User: How can a nanobody grip a site made mostly of loops, where rings and cysteines sit among charged side chains of both signs? The target is a DUF1272 domain-containing protein.

Target sequence: MLQLRPNCECCDRDLPPEARDAMICTFECTFCADCSETRFKGACPNCGGELVRRPIRPADKLKKYPPSQDRIRKPHPECAAA

Starting nanobody: QVQLQESGGGSVQPGGSLTLSCAASGYTDDIARMGWFRQAPGKENEGVAAILISNGRTTYADSVKGRFTISRDNAKDTVYLRMNSLKPEDTAIYYCASYVFDPHIHTAYVYWGQGTQVTVSS

A model of the two together, with the target as the first chain:
């Protein structure tokens, strides 16, 4: 099931399930659109694959299938001044 | 598991050049990216450069663009950081990092080298 991770792995900005600017790779590593475009140029720093806009889970489905609470940050050279 | 061994650090005068090496060993088939960080005394860890293994795409911190070049030896699991036009501000411990993707946890593990000292002073 698609993980709806709570934050941008680069800048730590919150990306709630309804966010329209969350970007994901095929393995669901999650970044905001600004970091995806300006720092990674659309390529996931963990797997190398494309970053695409994350789908919005319908609100009634969020009740049964809640978002992930696993807040991930990693050192990435592109995320300078962390 | 991945082990990283850095080499090539040392002391140079401003304007000088050094090349750092980082050799990876162990389970290297899943390394997706390698990069360099640095930490000066009393400062936060700073990203310097990275190279994506699949296509060779590079990224650089603004402070080193045009002076530093990251490259990779395709025949070996080794990356290099060629540092030209060195400044006193480049003085730091330089750390190699490798990003080993694990599909079961849907992210990469980050493995670190021991660090190598670069000192730029007159």
């Amino acid at each position: 099931m698609l993980q709806l991770r709570p934050n941008c792995e680069c800048c730590d900005r919150d990306l709630p399930p309804e966010a329209r600017d969350a970007m994901i790779c095929t393995f669901e590593c999650t970044f905001c659109a600004d970091c995806s475009e300006t720092r990674f140029k659309g390529a996931c720093p963990n797997c190398g694959g494309e970053l695409v806009r994350r789908p919005i889970r319908p609100a009634d489905k969020l009740k049964k299938y809640p978002p992930s609470q696993d807040r991930i940050r990693k050192p990435h050279p592109e995320c300078a001044a962390a | 598991q991945v082990q990283l061994q850095e080499s090539g650090g040392g002391s140079v005068q401003p304007g000088g050049s050094l090349t750092l090496s980082c050799a990876a060993s162990g389970y290297t088939d899943d390394i997706a990216r390698m990069g360099w960080f640095r930490q000066a005394p009393g400062k936060e860890n700073e990203g310097v450069a990275a190279i994506l293994i699949s296509n060779g795409r590079t990224t650089y911190a603004d402070s080193v663009k045009g002076r530093f070049t990251i490259s990779r030896d395709n025949a070996k699991d080794t990356v290099y950081l060629r540092m030209n036009s060195l400044k006193p501000e480049d003085t730091a411990i330089y750390y190699c990092a490798s990003y080993v993707f694990d599909p079961h946890i849907h992210t990469a593990y980050v493995y670190w080298g021991q660090g190598t000292q670069v000192t730029v002073s007159s």

Advisor: It has to cover the nonpolar patches while leaving polar groups with partners or access to water. All structures here are modeled, so every effect on binding is a prediction rather than a measurement. Numbering runs sequentially along each chain, not by an antibody scheme. Changes are always in the nanobody, and each candidate is compared with the reference, the best design so far.

User: The first candidate changes tyrosine 99 to glutamate and isoleucine 105 to threonine, both in CDR3. Tyr99 hydrogen-bonds to the backbone of target Pro75 and lies against Pro75 and His76, while Ile105 grazes target Arg5. What happens?

Advisor: Predicted affinity falls, and no reliable bound model emerges. Replacing a contacting ring with a charge may be costly, but the two effects cannot be separated.

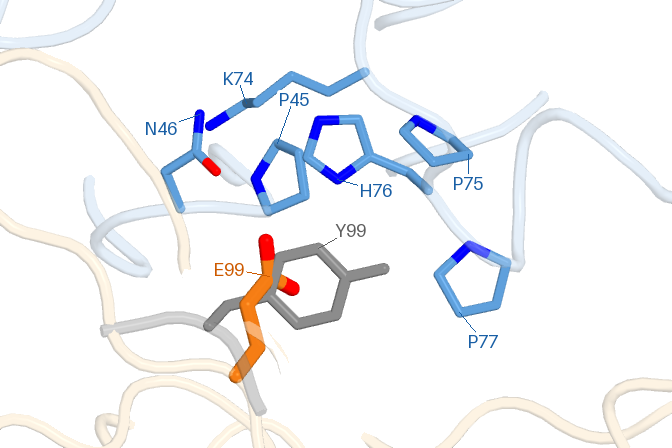
Tyrosine 99 to glutamate near target Pro75 and His76, with the old side chain gray, the new one orange and target residues blue. The close-ups each come from a single predicted structure, whose polar contacts are dashed; the text counts only contacts that most of the models share.

User: What about alanine 32 to methionine with arginine 33 to phenylalanine, in CDR1? Ala32 touches target Cys47. Arg33 rests on target Pro45, hydrogen-bonds to its backbone and to His76, and forms a salt bridge with Glu78.

Advisor: This is a poorer predicted binder, with an uncertain placement. Methionine adds bulk and phenylalanine cannot make those polar bonds, so either could be responsible.

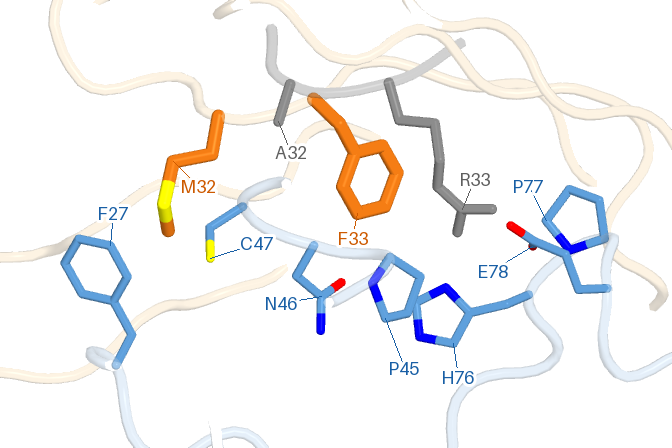
Arginine 33 to phenylalanine and alanine 32 to methionine, with target Pro45, Cys47, His76 and Glu78.

User: In CDR2, Arg57 hydrogen-bonds to the backbone of target Phe40. How does arginine 57 to tryptophan fare?

Advisor: Predicted affinity is essentially unchanged. Tryptophan lies against target Lys41, perhaps making up for the lost bond. The reference keeps arginine.

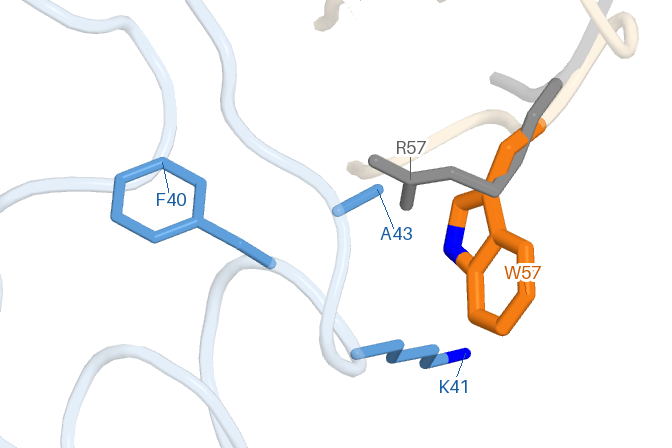
Arginine 57 to tryptophan beside target Phe40 and Lys41.

User: And phenylalanine 101 to tyrosine with threonine 107 to leucine? In CDR3, Phe101 nestles against target Phe27, Asn46 and Cys47, while Thr107 touches and hydrogen-bonds to target Lys74.

Advisor: The predicted effect is negative, and the complex cannot be modeled with confidence. One position gains a hydroxyl and the other loses one, and either might disturb the fit.

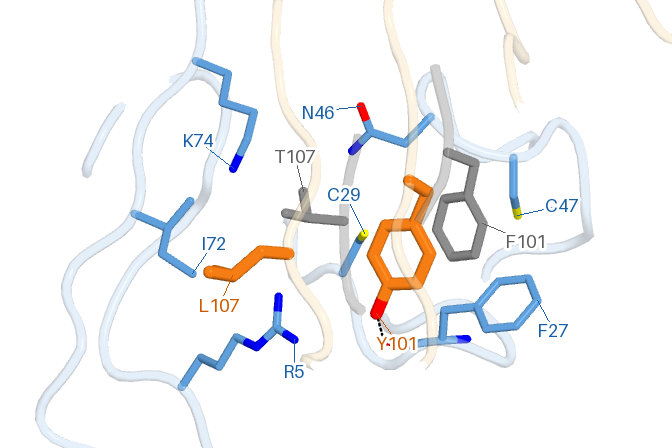
Phenylalanine 101 to tyrosine and threonine 107 to leucine, with target Phe27, Asn46, Cys47 and Lys74.

User: Suppose that partner of target Lys74 changes alone, threonine 107 to lysine?

Advisor: The candidate is predicted to bind more weakly, with no dependable pose. It probably replaces a hydrogen bond with repulsion between two lysines.

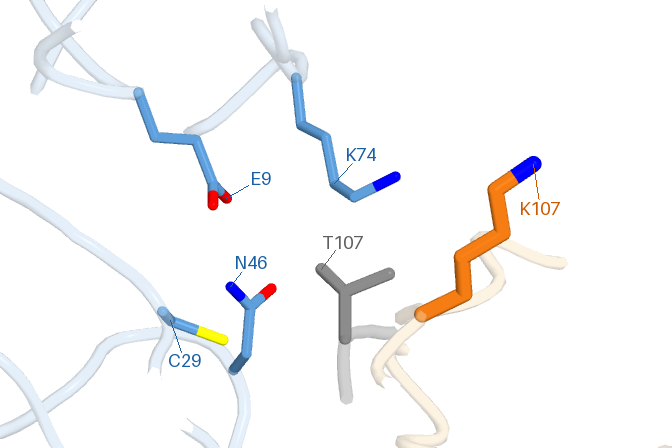
Threonine 107 to lysine near target Asn46 and Lys74.

User: Ala50 in CDR2 sits against target Pro77. What does alanine 50 to leucine do?

Advisor: Predicted affinity drops, and the binding geometry is unresolved. Where a methyl group already reaches the proline, leucine may not fit.

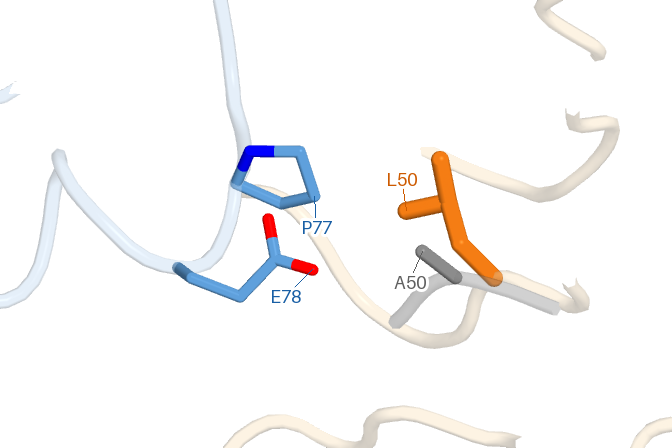
Alanine 50 to leucine beside target Pro77 and Glu78.

User: Take arginine 33 to lysine with tyrosine 99 to isoleucine. The old residues both touch target His76, with Arg33 also engaging Pro45 and Glu78, and Tyr99 engaging Pro75.

Advisor: Together they give a poorer predicted binder without a trustworthy model. Lysine keeps the charge with less hydrogen-bonding capacity, and isoleucine lacks both ring and hydroxyl. Neither can be singled out.

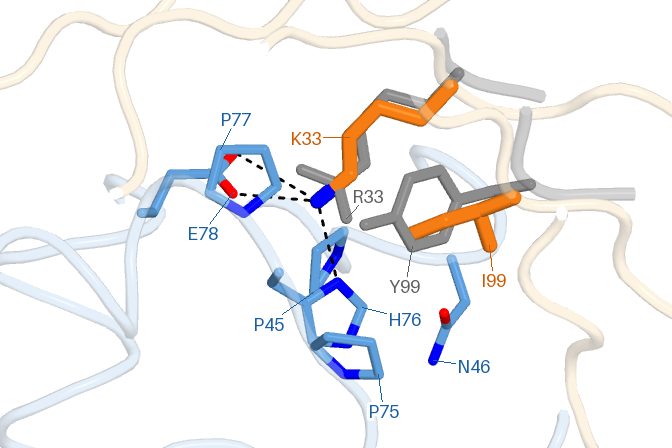
Arginine 33 to lysine and tyrosine 99 to isoleucine, with target Pro45, Pro75, His76 and Glu78.

User: Ala108 in CDR3 touches target Asn46, and its backbone hydrogen-bonds to Lys74. What about alanine 108 to glutamine?

Advisor: The predicted effect is negative, with no clear bound arrangement. The backbone comes close to the target here, possibly leaving little room for a longer side chain.

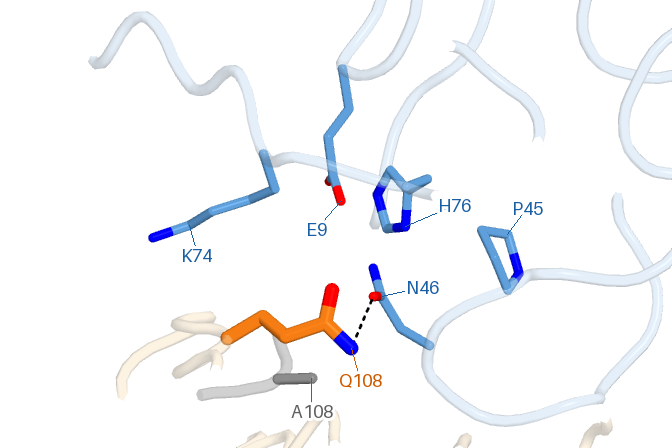
Alanine 108 to glutamine near target Asn46 and Lys74.

User: What if tyrosine 99 to leucine is the only change, at the contact with target Pro75 and His76?

Advisor: Predicted affinity falls, and the pose is uncertain. This isolates Tyr99 and suggests that hydrophobic bulk cannot replace its flat ring and hydrogen bond.

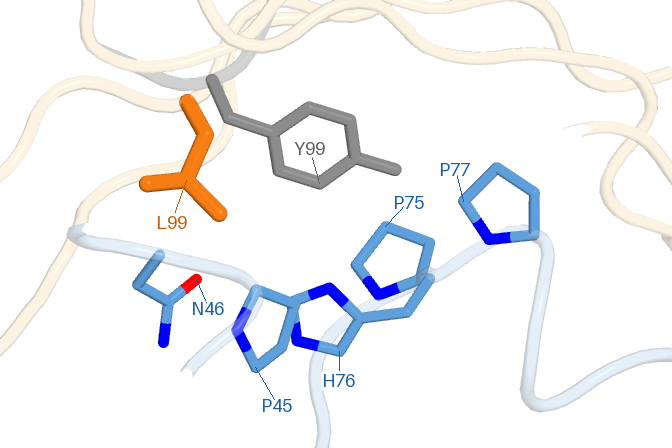
Tyrosine 99 to leucine near target Pro75, His76 and Pro77.

User: Consider histidine 106 to arginine with tyrosine 109 to serine, in CDR3. His106 lies on target Phe27 and hydrogen-bonds to that residue's backbone and to Glu28, while its own backbone bonds to Arg5. Tyr109 has no consistent target contact.

Advisor: This candidate is predicted to bind more tightly and becomes the reference. Arg106 gives up Phe27, keeps the backbone bond to Arg5 and forms a salt bridge with Glu28. Charge pairing may help, but Ser109, though it makes no stable contact, could contribute by altering the loop.

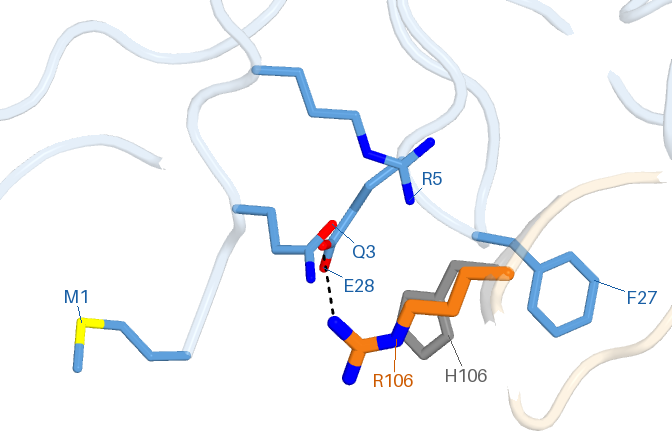
Histidine 106 to arginine, with target Arg5, Phe27 and Glu28.

User: From there, how about arginine 33 to tryptophan with alanine 108 to leucine? Arg33 still engages target Pro45, His76 and Glu78, and Ala108 meets Asn46 and Lys74.

Advisor: The pair is predicted to bind more weakly, and no convincing complex results. Crowding at either position is plausible.

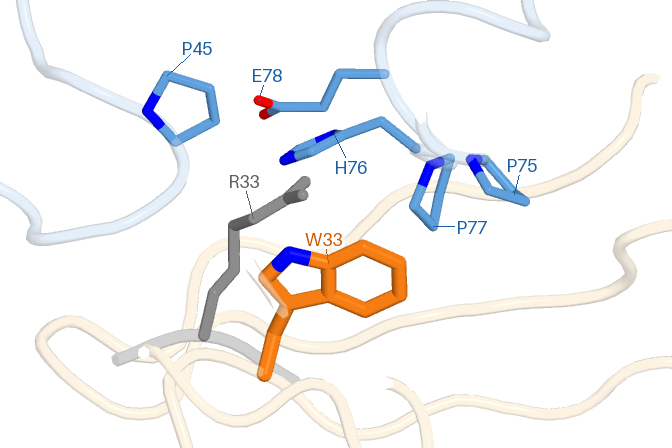
Arginine 33 to tryptophan near target Pro45, His76 and Glu78.

User: And arginine 57 to tyrosine with tyrosine 99 to leucine? In this reference, Arg57 touches target Lys41 and bonds to its backbone, while Tyr99 bonds to the Pro75 backbone and covers Pro75 through Pro77.

Advisor: Predicted affinity declines. Both new side chains only brush the target. Despite new contacts elsewhere, the nanobody's Ala32 and Phe101 lose target Cys47, and Ala108 loses its packing on Asn46. Leu99 is the likelier cause, given its result alone.

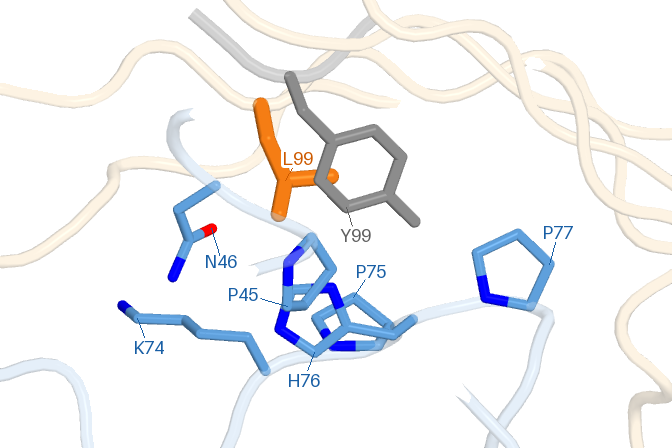
Tyrosine 99 to leucine, with target Asn46, Lys74, Pro75 and His76.

User: What does arginine 57 to isoleucine do to that contact with target Lys41?

Advisor: It yields a better predicted binder, which becomes the reference. Ile57 rests against Lys41, and the backbone of neighboring Thr58 gains a hydrogen bond to that lysine, although the nanobody's Val110 loses target Lys74. A compact nonpolar group may suit the lysine's hydrocarbon stem. Removing positive charge seems an incomplete explanation, since tryptophan brought no predicted gain.

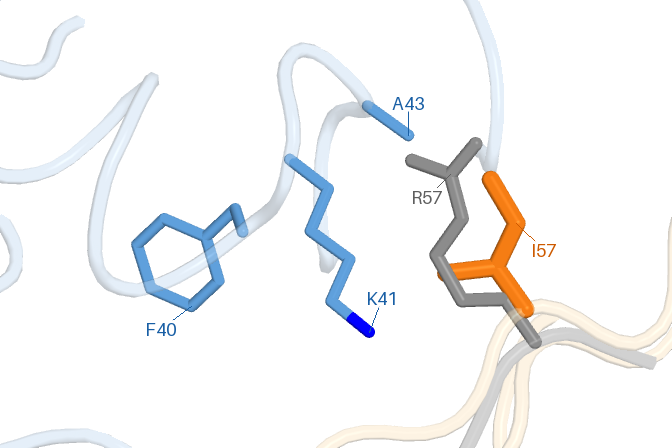
Arginine 57 to isoleucine beside target Phe40 and Lys41.

User: How does phenylalanine 101 to isoleucine fare, where the ring meets target Phe27, Asn46 and Cys47?

Advisor: The predicted effect is negative. Ile101 keeps Phe27 and Cys47 but misses Asn46. The nanobody's Val110 regains target Lys74, yet Arg33 loses its hydrogen bonds to Pro45 and His76, and Ile57 leaves Lys41. The broad ring may seat the whole nanobody better.

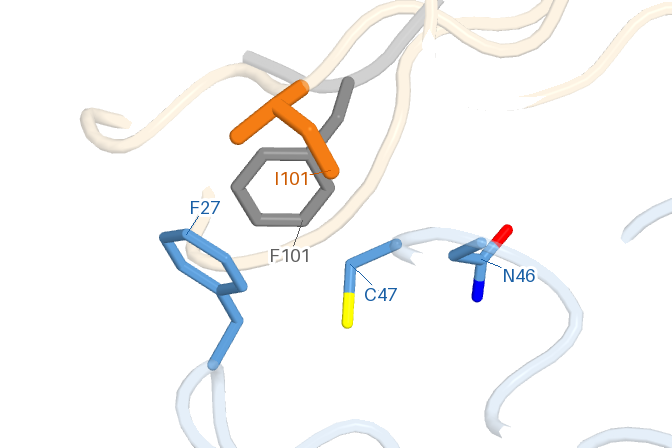
Phenylalanine 101 to isoleucine among target Phe27, Asn46 and Cys47.

User: Arg106 has its salt bridge with target Glu28. What about arginine 106 to methionine?

Advisor: Predicted affinity holds about steady, so the reference retains arginine. Methionine leans on target Phe27 instead, suggesting that nonpolar contact can substitute for the salt bridge.

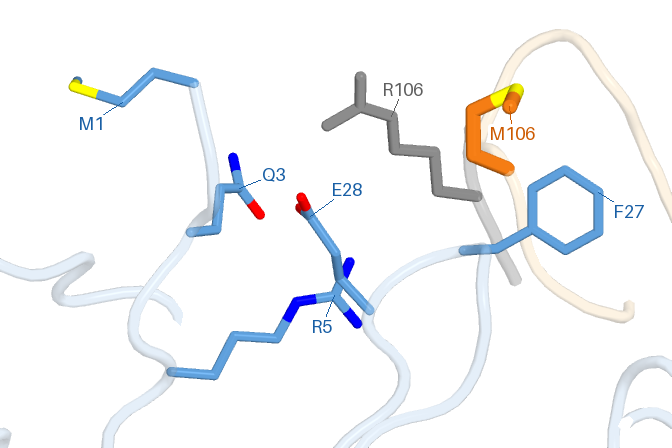
Arginine 106 to methionine near target Phe27 and Glu28.

User: Then take threonine 59 to valine with phenylalanine 101 to asparagine. Thr59 in CDR2 touches and hydrogen-bonds to target Glu78, while Phe101 covers Phe27, Asn46 and Cys47.

Advisor: Predicted affinity falls sharply. Val59 touches Glu78 without bonding, and Asn101 merely skims Asn46. The nanobody's Ile57 and Thr58 lose target Lys41, and Arg33 loses its bond to His76. Uncovering the Phe27 patch probably matters, though valine's share is unknown.

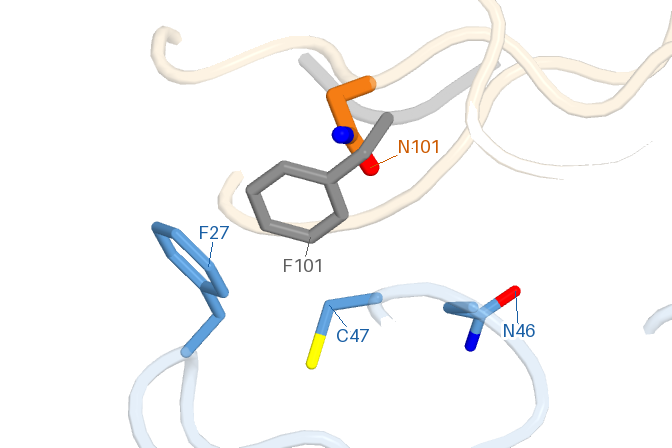
Phenylalanine 101 to asparagine, with target Phe27, Asn46 and Cys47.

User: What about tyrosine 99 to leucine with arginine 106 to leucine? The old residues engage target Pro75 through Pro77 and Glu28, respectively.

Advisor: This is a much poorer predicted binder, lacking a reliable pose. Leu99 is unfavorable by itself, and losing the salt bridge might compound that, but Leu106 is not tested alone.

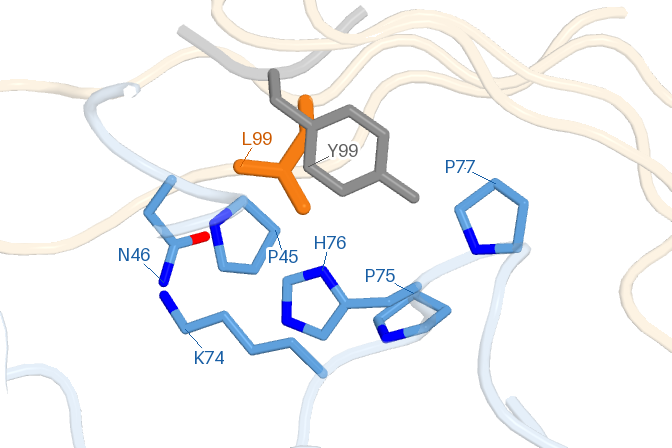
Tyrosine 99 to leucine beside target Pro75, His76 and Pro77.

User: Ala108 still touches target Asn46 and bonds through its backbone to Lys74. How does alanine 108 to histidine compare?

Advisor: It is predicted to bind more weakly. His108 presses against both residues, but the backbone bond disappears. The nanobody's Thr107 and Val110 gain contacts, while Ala32 loses target Cys47, Arg33 its His76 bond, and Ile57 its Lys41 contact. As with glutamine, extra bulk seems to disturb the fit.

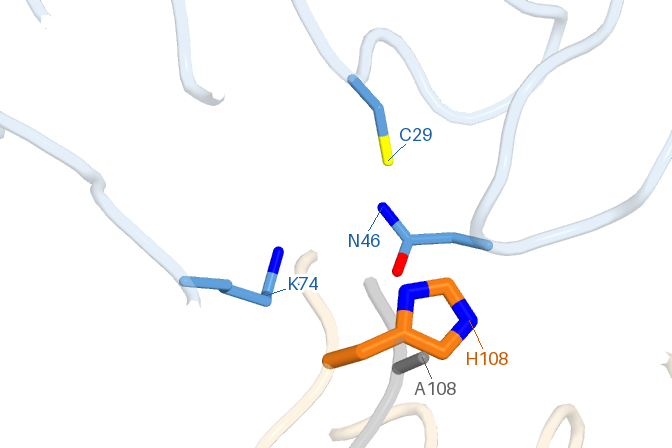
Alanine 108 to histidine near target Asn46 and Lys74.

User: And arginine 33 to aspartate? Arg33 touches target Pro45, bonds to its backbone and to His76, and pairs with Glu78.

Advisor: Predicted affinity rises greatly, and the change is kept. Asp33 lies against Pro45 and His76 and still hydrogen-bonds to His76, but sits near the like charge of Glu78. The nanobody's Ala32, Ala50 and Leu52 gain target Asn46, Glu78 and Phe40, respectively. Meanwhile, Phe37 leaves target Pro75, and Thr58 and Thr59 lose their bonds to Lys41 and Glu78. A shorter side chain may let the surfaces settle closer, though the contacts do not fully explain so large a gain.

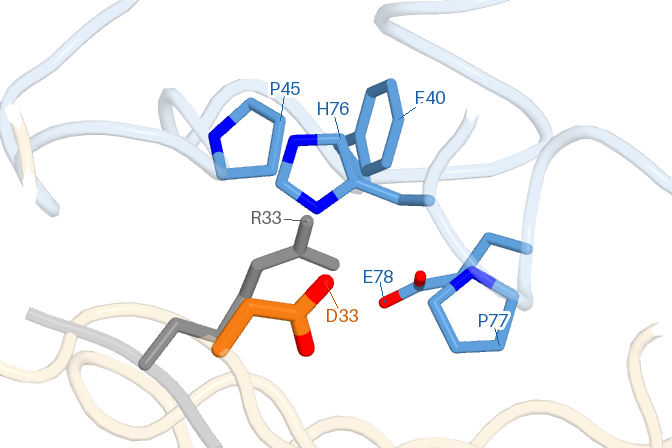
Arginine 33 to aspartate, with target Pro45, His76 and Glu78.

User: Which design comes out best overall?

Advisor: That candidate, carrying Asp33, Ile57, Arg106 and Ser109. It is predicted to bind far more tightly than the starting nanobody, with a confidently modeled interface.

Final sequence: QVQLQESGGGSVQPGGSLTLSCAASGYTDDIADMGWFRQAPGKENEGVAAILISNGITTYADSVKGRFTISRDNAKDTVYLRMNSLKPEDTAIYYCASYVFDPHIRTASVYWGQGTQVTVSS

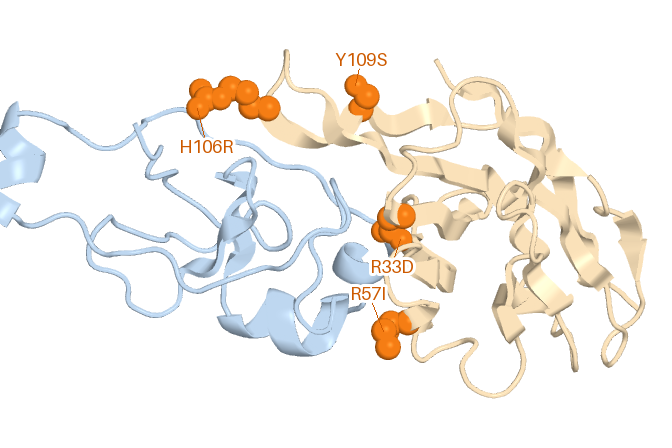
The final complex, with the target pale blue, the nanobody pale orange and side chains that differ from the start as orange spheres.

User: So what does this target want from a binder?

Advisor: The predictions favor two aromatic anchors: Tyr99 along target Lys74 through Pro77, bonding to the Pro75 backbone, and Phe101 over target Phe27, Asn46 and Cys47. Around them, they favor short, polar Asp33 beside target His76, nonpolar Ile57 against Lys41, and the small hydroxyl-bearing Thr107 near Lys74. Position 106 accepts either arginine facing target Glu28 or methionine on Phe27.

They disfavor aliphatic replacements for the anchors, enlarging Ala50 or Ala108, and lysine at 107. Fit appears to matter more than charge pairing here, since the largest predicted gain comes with the loss of a salt bridge.